Designing a minibinder for a DUF3617 family protein

The target is a DUF3617 family protein from Alphaproteobacteria, or possibly one domain of it.

Target sequence: MSLNTIASAVLAAIAITVPAKAATFLDGAYGSKEGCTYAKTGESSGADDFLLLNDEGVTTSVSACEFKGAAKKTANGFTIKAQCDAEGEKGPEDTATLTKSAKGYTVSFTDGTRLGPMPKCR

Starting binder sequence: MDREFRRWLIIIQYNIQRVRRLIEELRGATGKGERDRIASKIYRIIKRLLKRLRKYLFRAKDDEEKRTLLELLSELYELYYEFVEVVKSR

Folding the sequences together gives this model.
């Protein structure tokens, strides 16, 4: 029995676990300069607004929005359920619309809030 | 440490650095209207951070989380005292 067969079985088991992590729908992180710097280095300077979008959610200077469930592909991006926590308490679950353009992603919520555009992080 | 806590640590750390920058802006501002606007922003950010830090400190379950939160809270109080000093100096 070859090592490739054993490795394939292990990868298959990991792949089964990966569907539980099925938050991978973006081709990387998107953000403001501060958000992308944080994603790369773990540090913040406090300059400009903070925006960071990844498979787990979108984070601003005052709120954290967690994506829930599977993303649904659209003509220009994705929709996904999201729940945001800002000052006070967690809000109700909402639908986040992620729209791709030449400038990156913009995230929109049903109350009219718009975040971005967020360029892809290098 | 859970994902919500980690994400809020990012927000808290960013806003602490934001307050440092705003205090420096306040030191350099000479117009009364500009100084009042900057001071109001600093105060609002500090109050929001204190509220969130106290919430997490009350809920913290392990010593590492508590230590991290106490360090951030201490840093925030130092910034608040610095802010008050800058506001008093005209």
């Amino acid at each position: 029995m070859s090592l490739n067969t054993i490795a394939s079985a292990v990868l298959a088991a990991i792949a089964i676990t990966v569907p539980a992590k099925a938050a991978t729908f973006l081709d990387g992180a998107y953000g403001s300069k501060e958000g992308c710097t944080y994603a790369k280095t773990g540090e913040s300077s406090g300059a400009d607004d903070f925006l960071l979008l990844n498979d787990e959610g979108v984070t601003t200077s005052v709120s954290a929005c967690e994506f829930k469930g599977a993303a649904k592909k659209t003509a220009n991006g994705f929709t996904i359920k999201a729940q945001c926590d800002a000052e006070g308490e967690k809000g109700p679950e909402d639908t986040a619309t992620l729209t791709k353009s030449a400038k990156g992603y913009t995230v929109s919520f049903t109350d009219g809030t718009r975040l971005g555009p967020m360029p892809k992080c290098r | 440490m859970d994902r919500e806590f980690r994400r809020w640590l990012i927000i808290i750390q960013y806003n602490i650095q934001r307050v440092r920058r705003l205090i420096e802006e306040l030191r350099g501002a000479t117009g009364k209207g500009e100084r009042d606007r900057i001071a109001s922003k600093i105060y609002r950010i500090i109050k929001r951070l204190l509220k969130r830090l106290r919430k997490y400190l009350f809920r913290a379950k392990d010593d590492e989380e508590k230590r991290t939160l106490l360090e951030l809270l201490s840093e925030l109080y130092e910034l608040y005292y610095e802010f008050v000093e800058v506001v008093k100096s005209r």

All structures and binding changes here are computed predictions for each variant, not measurements.

1. W8I+S40A+R52A. In the binder's first helix, Trp8 lies against target Ser63, Ala64 and Asp85. In its second, Arg52 forms a salt bridge with target Asp85, while Ser40 has no lasting contact. Computed binding goes up, and this design becomes the reference. Ile8 only grazes Asp85, Ala52 rests on target Glu87, and binder Tyr14 and Lys55 gain contacts. Smaller side chains may let the helices settle better, though no swap can be credited alone.

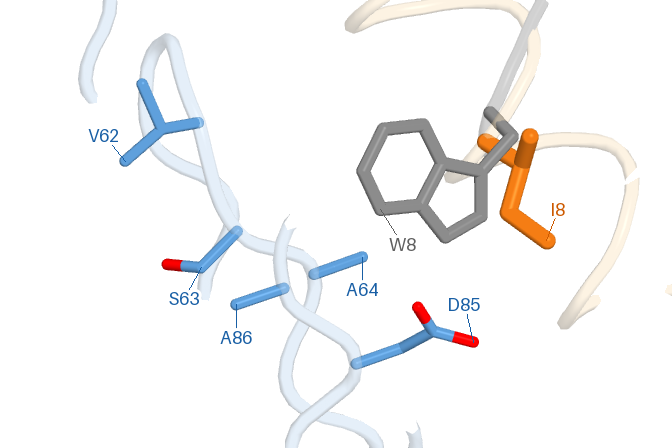
W8I, with the old side chain gray, the new one orange, and target residues including Ser63, Ala64 and Asp85 blue. Each close-up shows one of several predicted models, with close polar atoms joined by dashes; some don't hold up in repeat predictions, and the text doesn't count them.

2. R3E+Y14L+Q17N. All three sit in the first helix. Arg3 pairs with target Glu66, and Gln17 touches target Ser44 and Ser45. Tyr14 spans target Glu34, Ser44, Gly46, Asp48, Phe50 and Ser61, hydrogen bonding to the Asp48 backbone. The swaps are predicted to impair binding severely. Leu14 covers less surface and loses that bond, while Glu3 sits near target Glu56. Lost packing and charge repulsion probably outweigh Asn17's new bond to the Ser44 backbone.

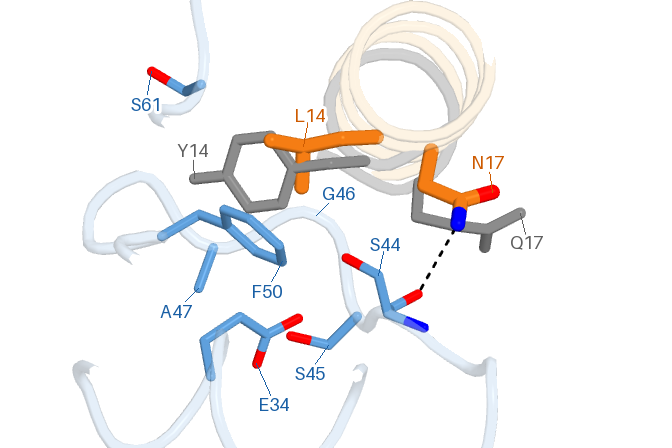
Y14L and Q17N with target Ser44, Ser45, Phe50 and Ser61.

3. R3V+Y14N+Y56I+Y81R. Besides Arg3 and Tyr14, this replaces second-helix Tyr56, which hydrogen bonds to target Asp85 and Gly88, and third-helix Tyr81, which has no stable target contact. Computed binding drops sharply. No reliable binding arrangement emerges, so the new contacts cannot be read.

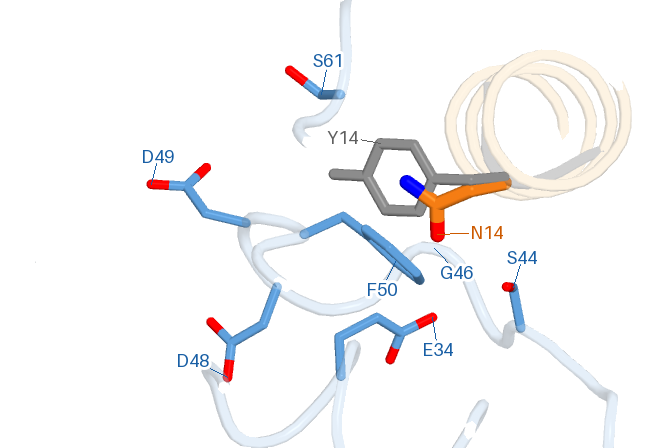
Y14N overlaid on the earlier design's pose, with target Glu34, Asp48 and Phe50.

4. R3V+I11V+Y14N+K61E. Arg3 and Tyr14 change along with first-helix Ile11, which rests on target Thr59, Val62, Ser63 and Ala64, and Lys61, a binder loop residue without regular target contact. Computed binding goes down. Val3 cannot form a salt bridge, and Val11 misses Thr59. Asn14 bonds to the backbone of target Gly46 and Ala47 but covers far less than the ring did, a likely cost.

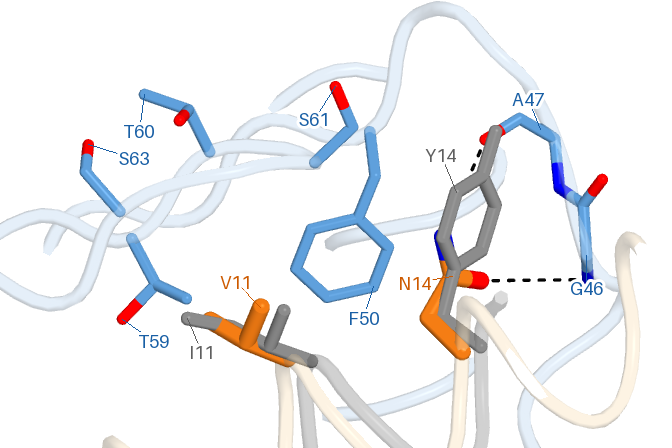
Y14N and I11V with target Gly46, Ala47, Phe50 and Thr59.

5. Y14N+A52F. The broadly packed Tyr14 is replaced together with Ala52, which touches target Glu87. The pair is predicted to impair binding greatly. Asn14 contacts only target Ser44 and Phe50, whereas Phe52 keeps Glu87 and adds target Gly88. The missing tyrosine is the likelier cause, since a small amide cannot fill an aromatic ring's space.

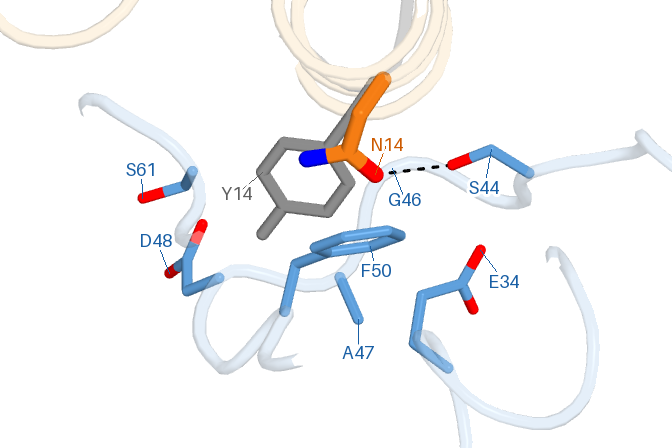
Y14N with target Glu34, Ser44 and Phe50.

6. R7S+I11T+Q17L+K55H. First-helix Arg7 touches target Ala64 and forms a salt bridge and backbone hydrogen bond with target Glu56. Ile11 lies on the neighbouring strands, Gln17 meets the target's Ser44 loop, and second-helix Lys55 pairs with target Glu89. Computed binding falls steeply, and the binder's placement is uncertain. Small polar residues at 7 and 11 may pack poorly, but no contacts confirm this.

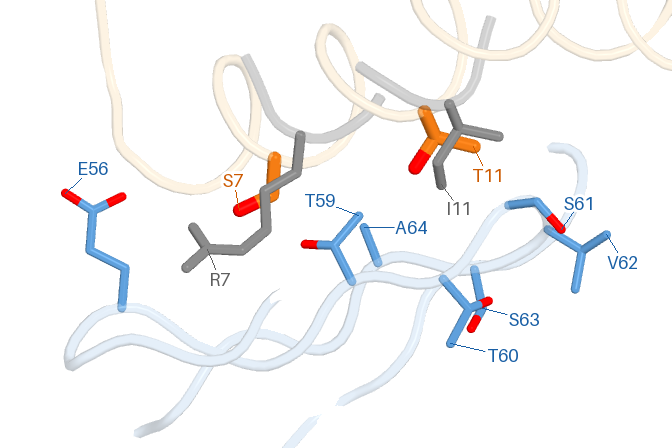
I11T and R7S with target Glu56, Thr59, Val62 and Ala64.

7. R7I+R21K+A52L. Arg7 holds target Glu56, first-helix Arg21 leans on target Gly46 and Ala47, and Ala52 meets target Glu87. The result is a large fall in computed binding. Ile7 touches target Glu56, Ala64 and Glu66 without arginine's polar bonds. Lys21 scarcely reaches its loop, and Leu52 shifts to target Gly88. Several small losses may add up.

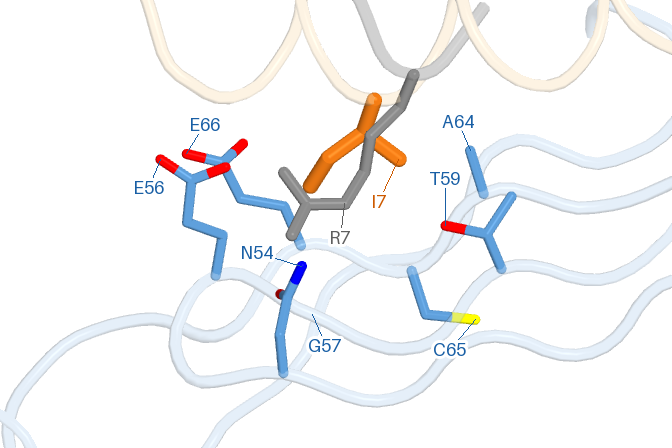
R7I with target Glu56, Ala64 and Glu66.

8. I10K+Y14K+R18K+Y56K. In the first helix, Ile10 packs against target Tyr38 and Phe50, Tyr14 shares Phe50, and Arg18 bonds to the target's Gly46 backbone. Tyr56 meets target Asp85 and Gly88. Computed binding plunges, leaving no trustworthy model of the complex. Burying lysine charges beside aromatic rings is a plausible penalty.

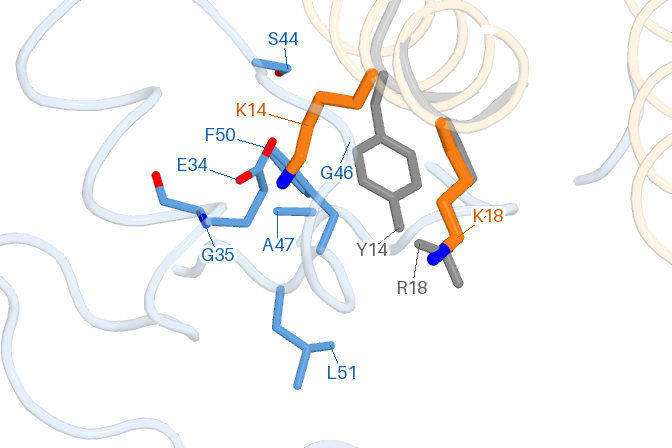
Y14K and R18K overlaid on the earlier design's pose, with target Glu34, Gly46 and Phe50.

9. R6M+R18K+K55R+R59A. First-helix Arg6 pairs with target Glu56, and Arg18 bonds to target Gly46. In the second helix, Lys55 and Arg59 pair with target Glu89 and Asp85, respectively. These swaps are predicted to impair binding. Arg55 keeps its salt bridge, but Met6 and Ala59 lose contact, and Lys18 loses the hydrogen bond. Removing positive partners for these acidic residues probably hurts.

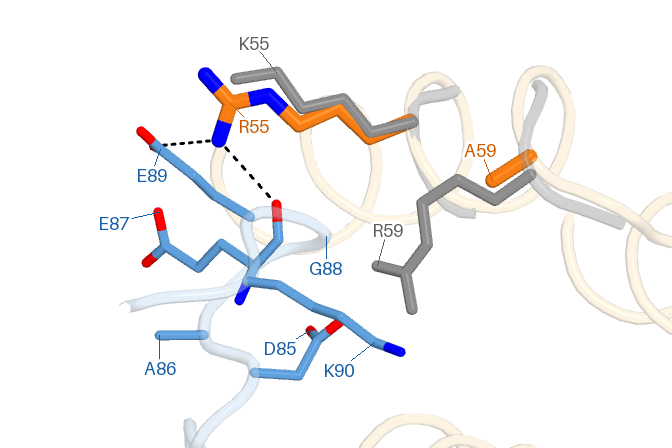
K55R and R59A with target Asp85, Gly88 and Glu89.

10. Y14N+Q17V+R21K+A52F. Tyr14, Gln17 and Arg21 line the target loop around Gly46, while Ala52 touches target Glu87. Computed binding goes far down. Val17 and Lys21 still contact that loop, and Phe52 spreads across target Ala86 to Gly88. Asn14 makes backbone hydrogen bonds but leaves target Phe50, again suggesting that polar bonds cannot replace the ring.

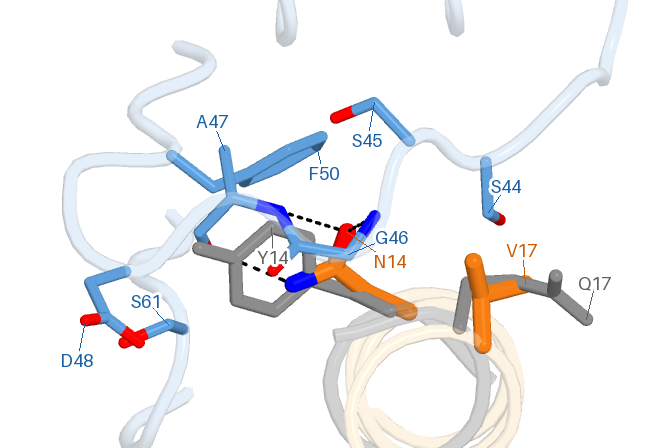
Y14N and Q17V with target Ser44, Gly46, Ala47 and Phe50.

11. R7P+I10M. Arg7 bonds to target Glu56, and Ile10 rests on target Tyr38 and Phe50. A heavy loss of binding is predicted. Pro7 touches only target Ala64, while Met10 trades Tyr38 for target Leu52 and Thr59. Proline lacks the backbone NH that a helix needs, so it may distort the main binding helix.

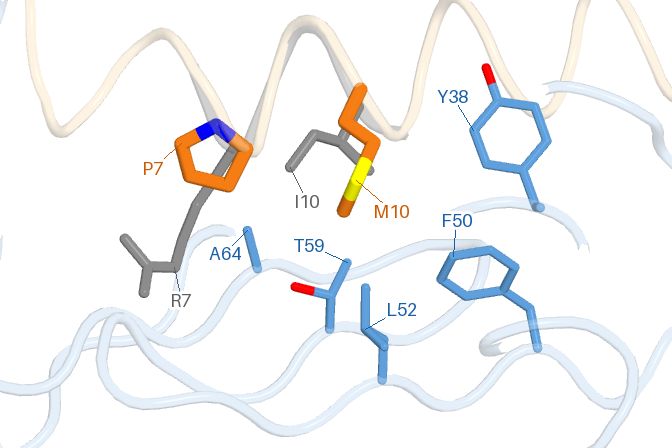
R7P and I10M with target Phe50, Leu52, Thr59 and Ala64, the old binder overlaid on the new pose.

12. R6H+I10M+R21K+A52H. The outgoing residues contact target Glu56 (Arg6), Tyr38 and Phe50 (Ile10), Gly46 and Ala47 (Arg21), and Glu87 (Ala52). Computed binding declines. Met10 adds contacts and His52 keeps Glu87, but Lys21 retains only Ala47 and His6 forms no salt bridge. That lost charge pair may matter, as in design 9.

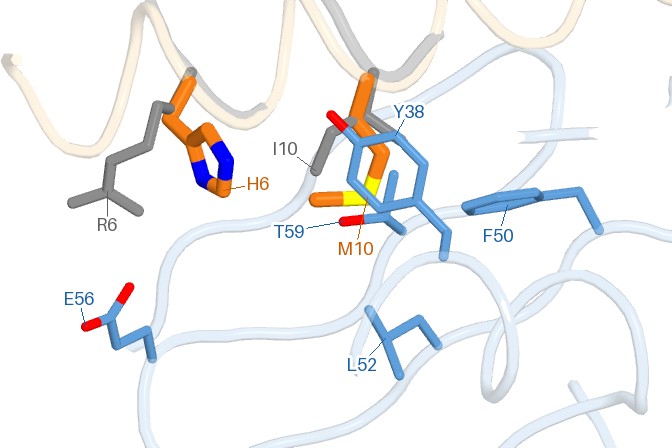
I10M and R6H with target Tyr38, Phe50 and Glu56.

13. R7L+R21K+G33E+A52F. Arg7 bonds to target Glu56, Arg21 touches target Gly46 and Ala47, and Ala52 meets target Glu87. Second-helix Gly33 has no persistent contact. The combination is predicted to improve binding and becomes the reference. Leu7 lies across target Glu56, Gly57 and Glu66, Phe52 reaches target Val62, and Lys21 moves to target Ser44 and Ser45. Glu33 stays clear of the target. Leucine suits helices better than the isoleucine of design 7, and Phe52 now accompanies an intact Tyr14. Either could help, but neither is tested alone.

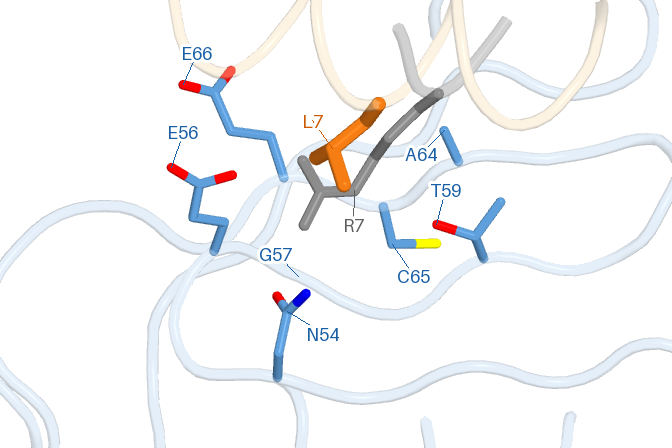
R7L with target Glu56, Gly57 and Glu66.

14. R3V+E4A+R18L+K55G. Arg3 bonds to the target's Phe67 backbone. First-helix Glu4 pairs with target Lys90 while lying near acidic Glu66 and Asp85. Arg18 and Lys55 pair with target Asp48 and Glu89. Computed binding goes down markedly. Val3 and Leu18 keep some packing, but Ala4 and Gly55 hardly make contact. The vanished polar bonds are the probable cause, and glycine may also loosen the helix.

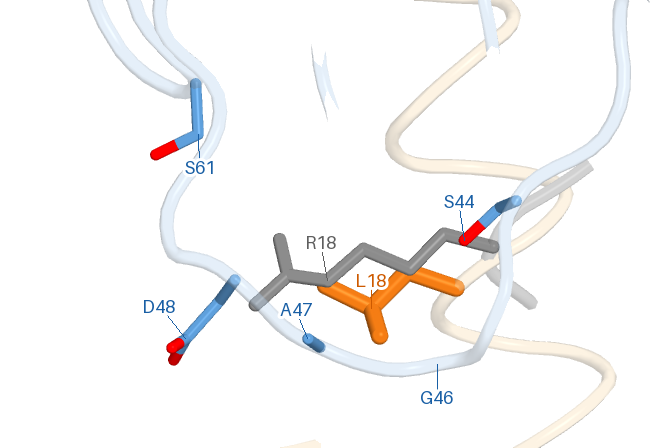
R18L with target Gly46, Ala47 and Asp48.

15. R3K+E4R+I8F+R59D. Arg3 contacts target Glu56, Glu66 and Phe67, and Glu4 pairs with target Lys90. Ile8 skims target Asp85, while Arg59 bonds to Asp85 and the target's Gly88 backbone. The design is predicted to impair binding. Lys3 preserves its contacts, and Arg4 pairs with Asp85 but sits near positive Lys90. Neither Phe8 nor Asp59 engages the target. As in design 9, losing Arg59 is a suspect.

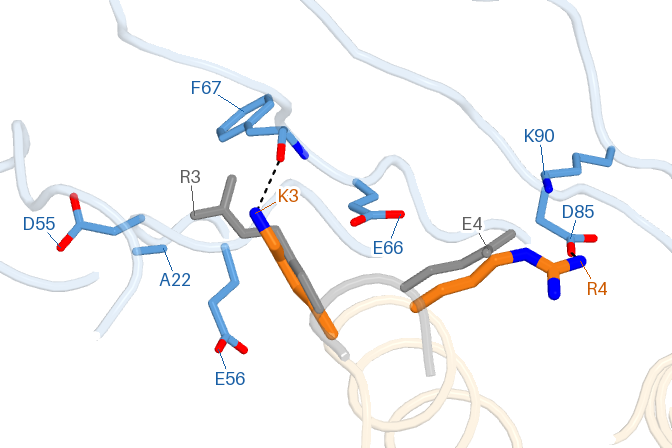
R3K and E4R with target Glu56, Glu66, Asp85 and Lys90.

16. E4R+R6N+E25D+F52Y. Glu4 and Arg6 pair with target Lys90 and Glu56, first-helix Glu25 brushes target Ser45, and Phe52 rests on target Val62 and Glu87. Computed binding is essentially unchanged, and the reference stays. Tyr52 keeps the ring's contacts, while Arg4, Asn6 and Asp25 make few or none. The salt bridges at 4 and 6 appear dispensable here, perhaps because losing Glu4 also relieves repulsion.

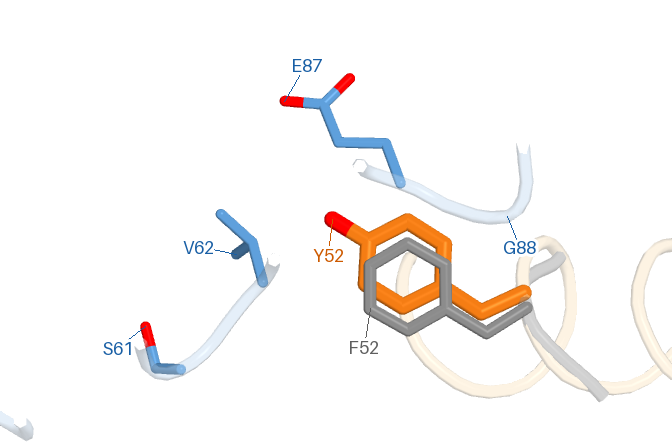
F52Y with target Val62 and Glu87.

17. I11V+Y56V. Ile11 rests on target Val62, Ser63 and Ala64. Tyr56 packs against target Asp85 and Gly88, hydrogen bonding to Asp85. Computed binding rises, making this the reference. Val11 trades Ser63 for target Thr59, and Val56 only skims Gly88. Elsewhere, binder Leu7 reaches Thr59 and binder Arg48 pairs with target Glu87. Less bulk may allow better seating, although the swaps are not separated. Val11's presence in design 4 suggests that it cannot offset the other changes made there.

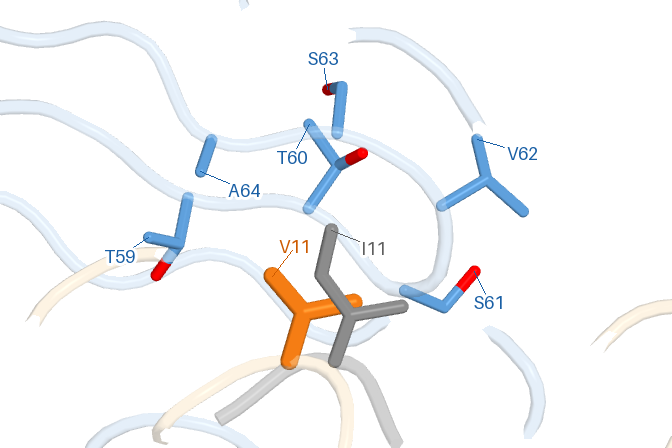
I11V with target Thr59, Val62 and Ala64.

Design 17 is the best overall. It carries the swaps from designs 1, 13 and 17, and its computed binding is far above the start's, with a confidently modelled interface.

Final binder sequence: MDREFRLILIVIQYNIQRVRKLIEELRGATGKEERDRIAAKIYRIIKRLLKFLRKVLFRAKDDEEKRTLLELLSELYELYYEFVEVVKSR

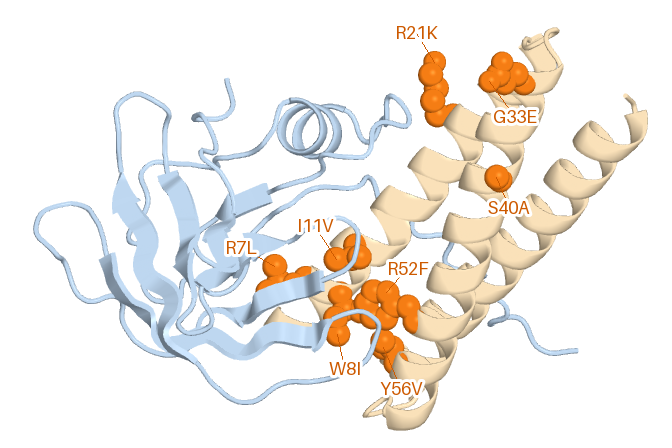
The final complex, with the target pale blue, the binder pale orange, and side chains that differ from the start as orange spheres.

The predictions favor a first helix with a nonpolar centre: Leu7 and Val11 over the target strands around Thr59, and Ile10 against target Phe50. Beside them, Tyr14 covers target Glu34, Tyr38, Ser44 and Phe50. Every design replacing it has lower computed binding, although always with other swaps. An aromatic ring at binder position 52 fits against target Glu87, and position 56 does not need one.

Around this centre, the predictions favor long, positive side chains facing the target's acidic residues: binder Arg3 near Glu56 and Glu66, Arg18 and Lys41 at Asp48, Arg48 at Glu87, Lys55 at Glu89, and Arg59 at Asp85. They disfavor small or charged replacements for Tyr14, polar or charged residues in the nonpolar centre, proline in the first helix, acidic residues at 3 or 59, and removing several salt bridges from this positive rim at once.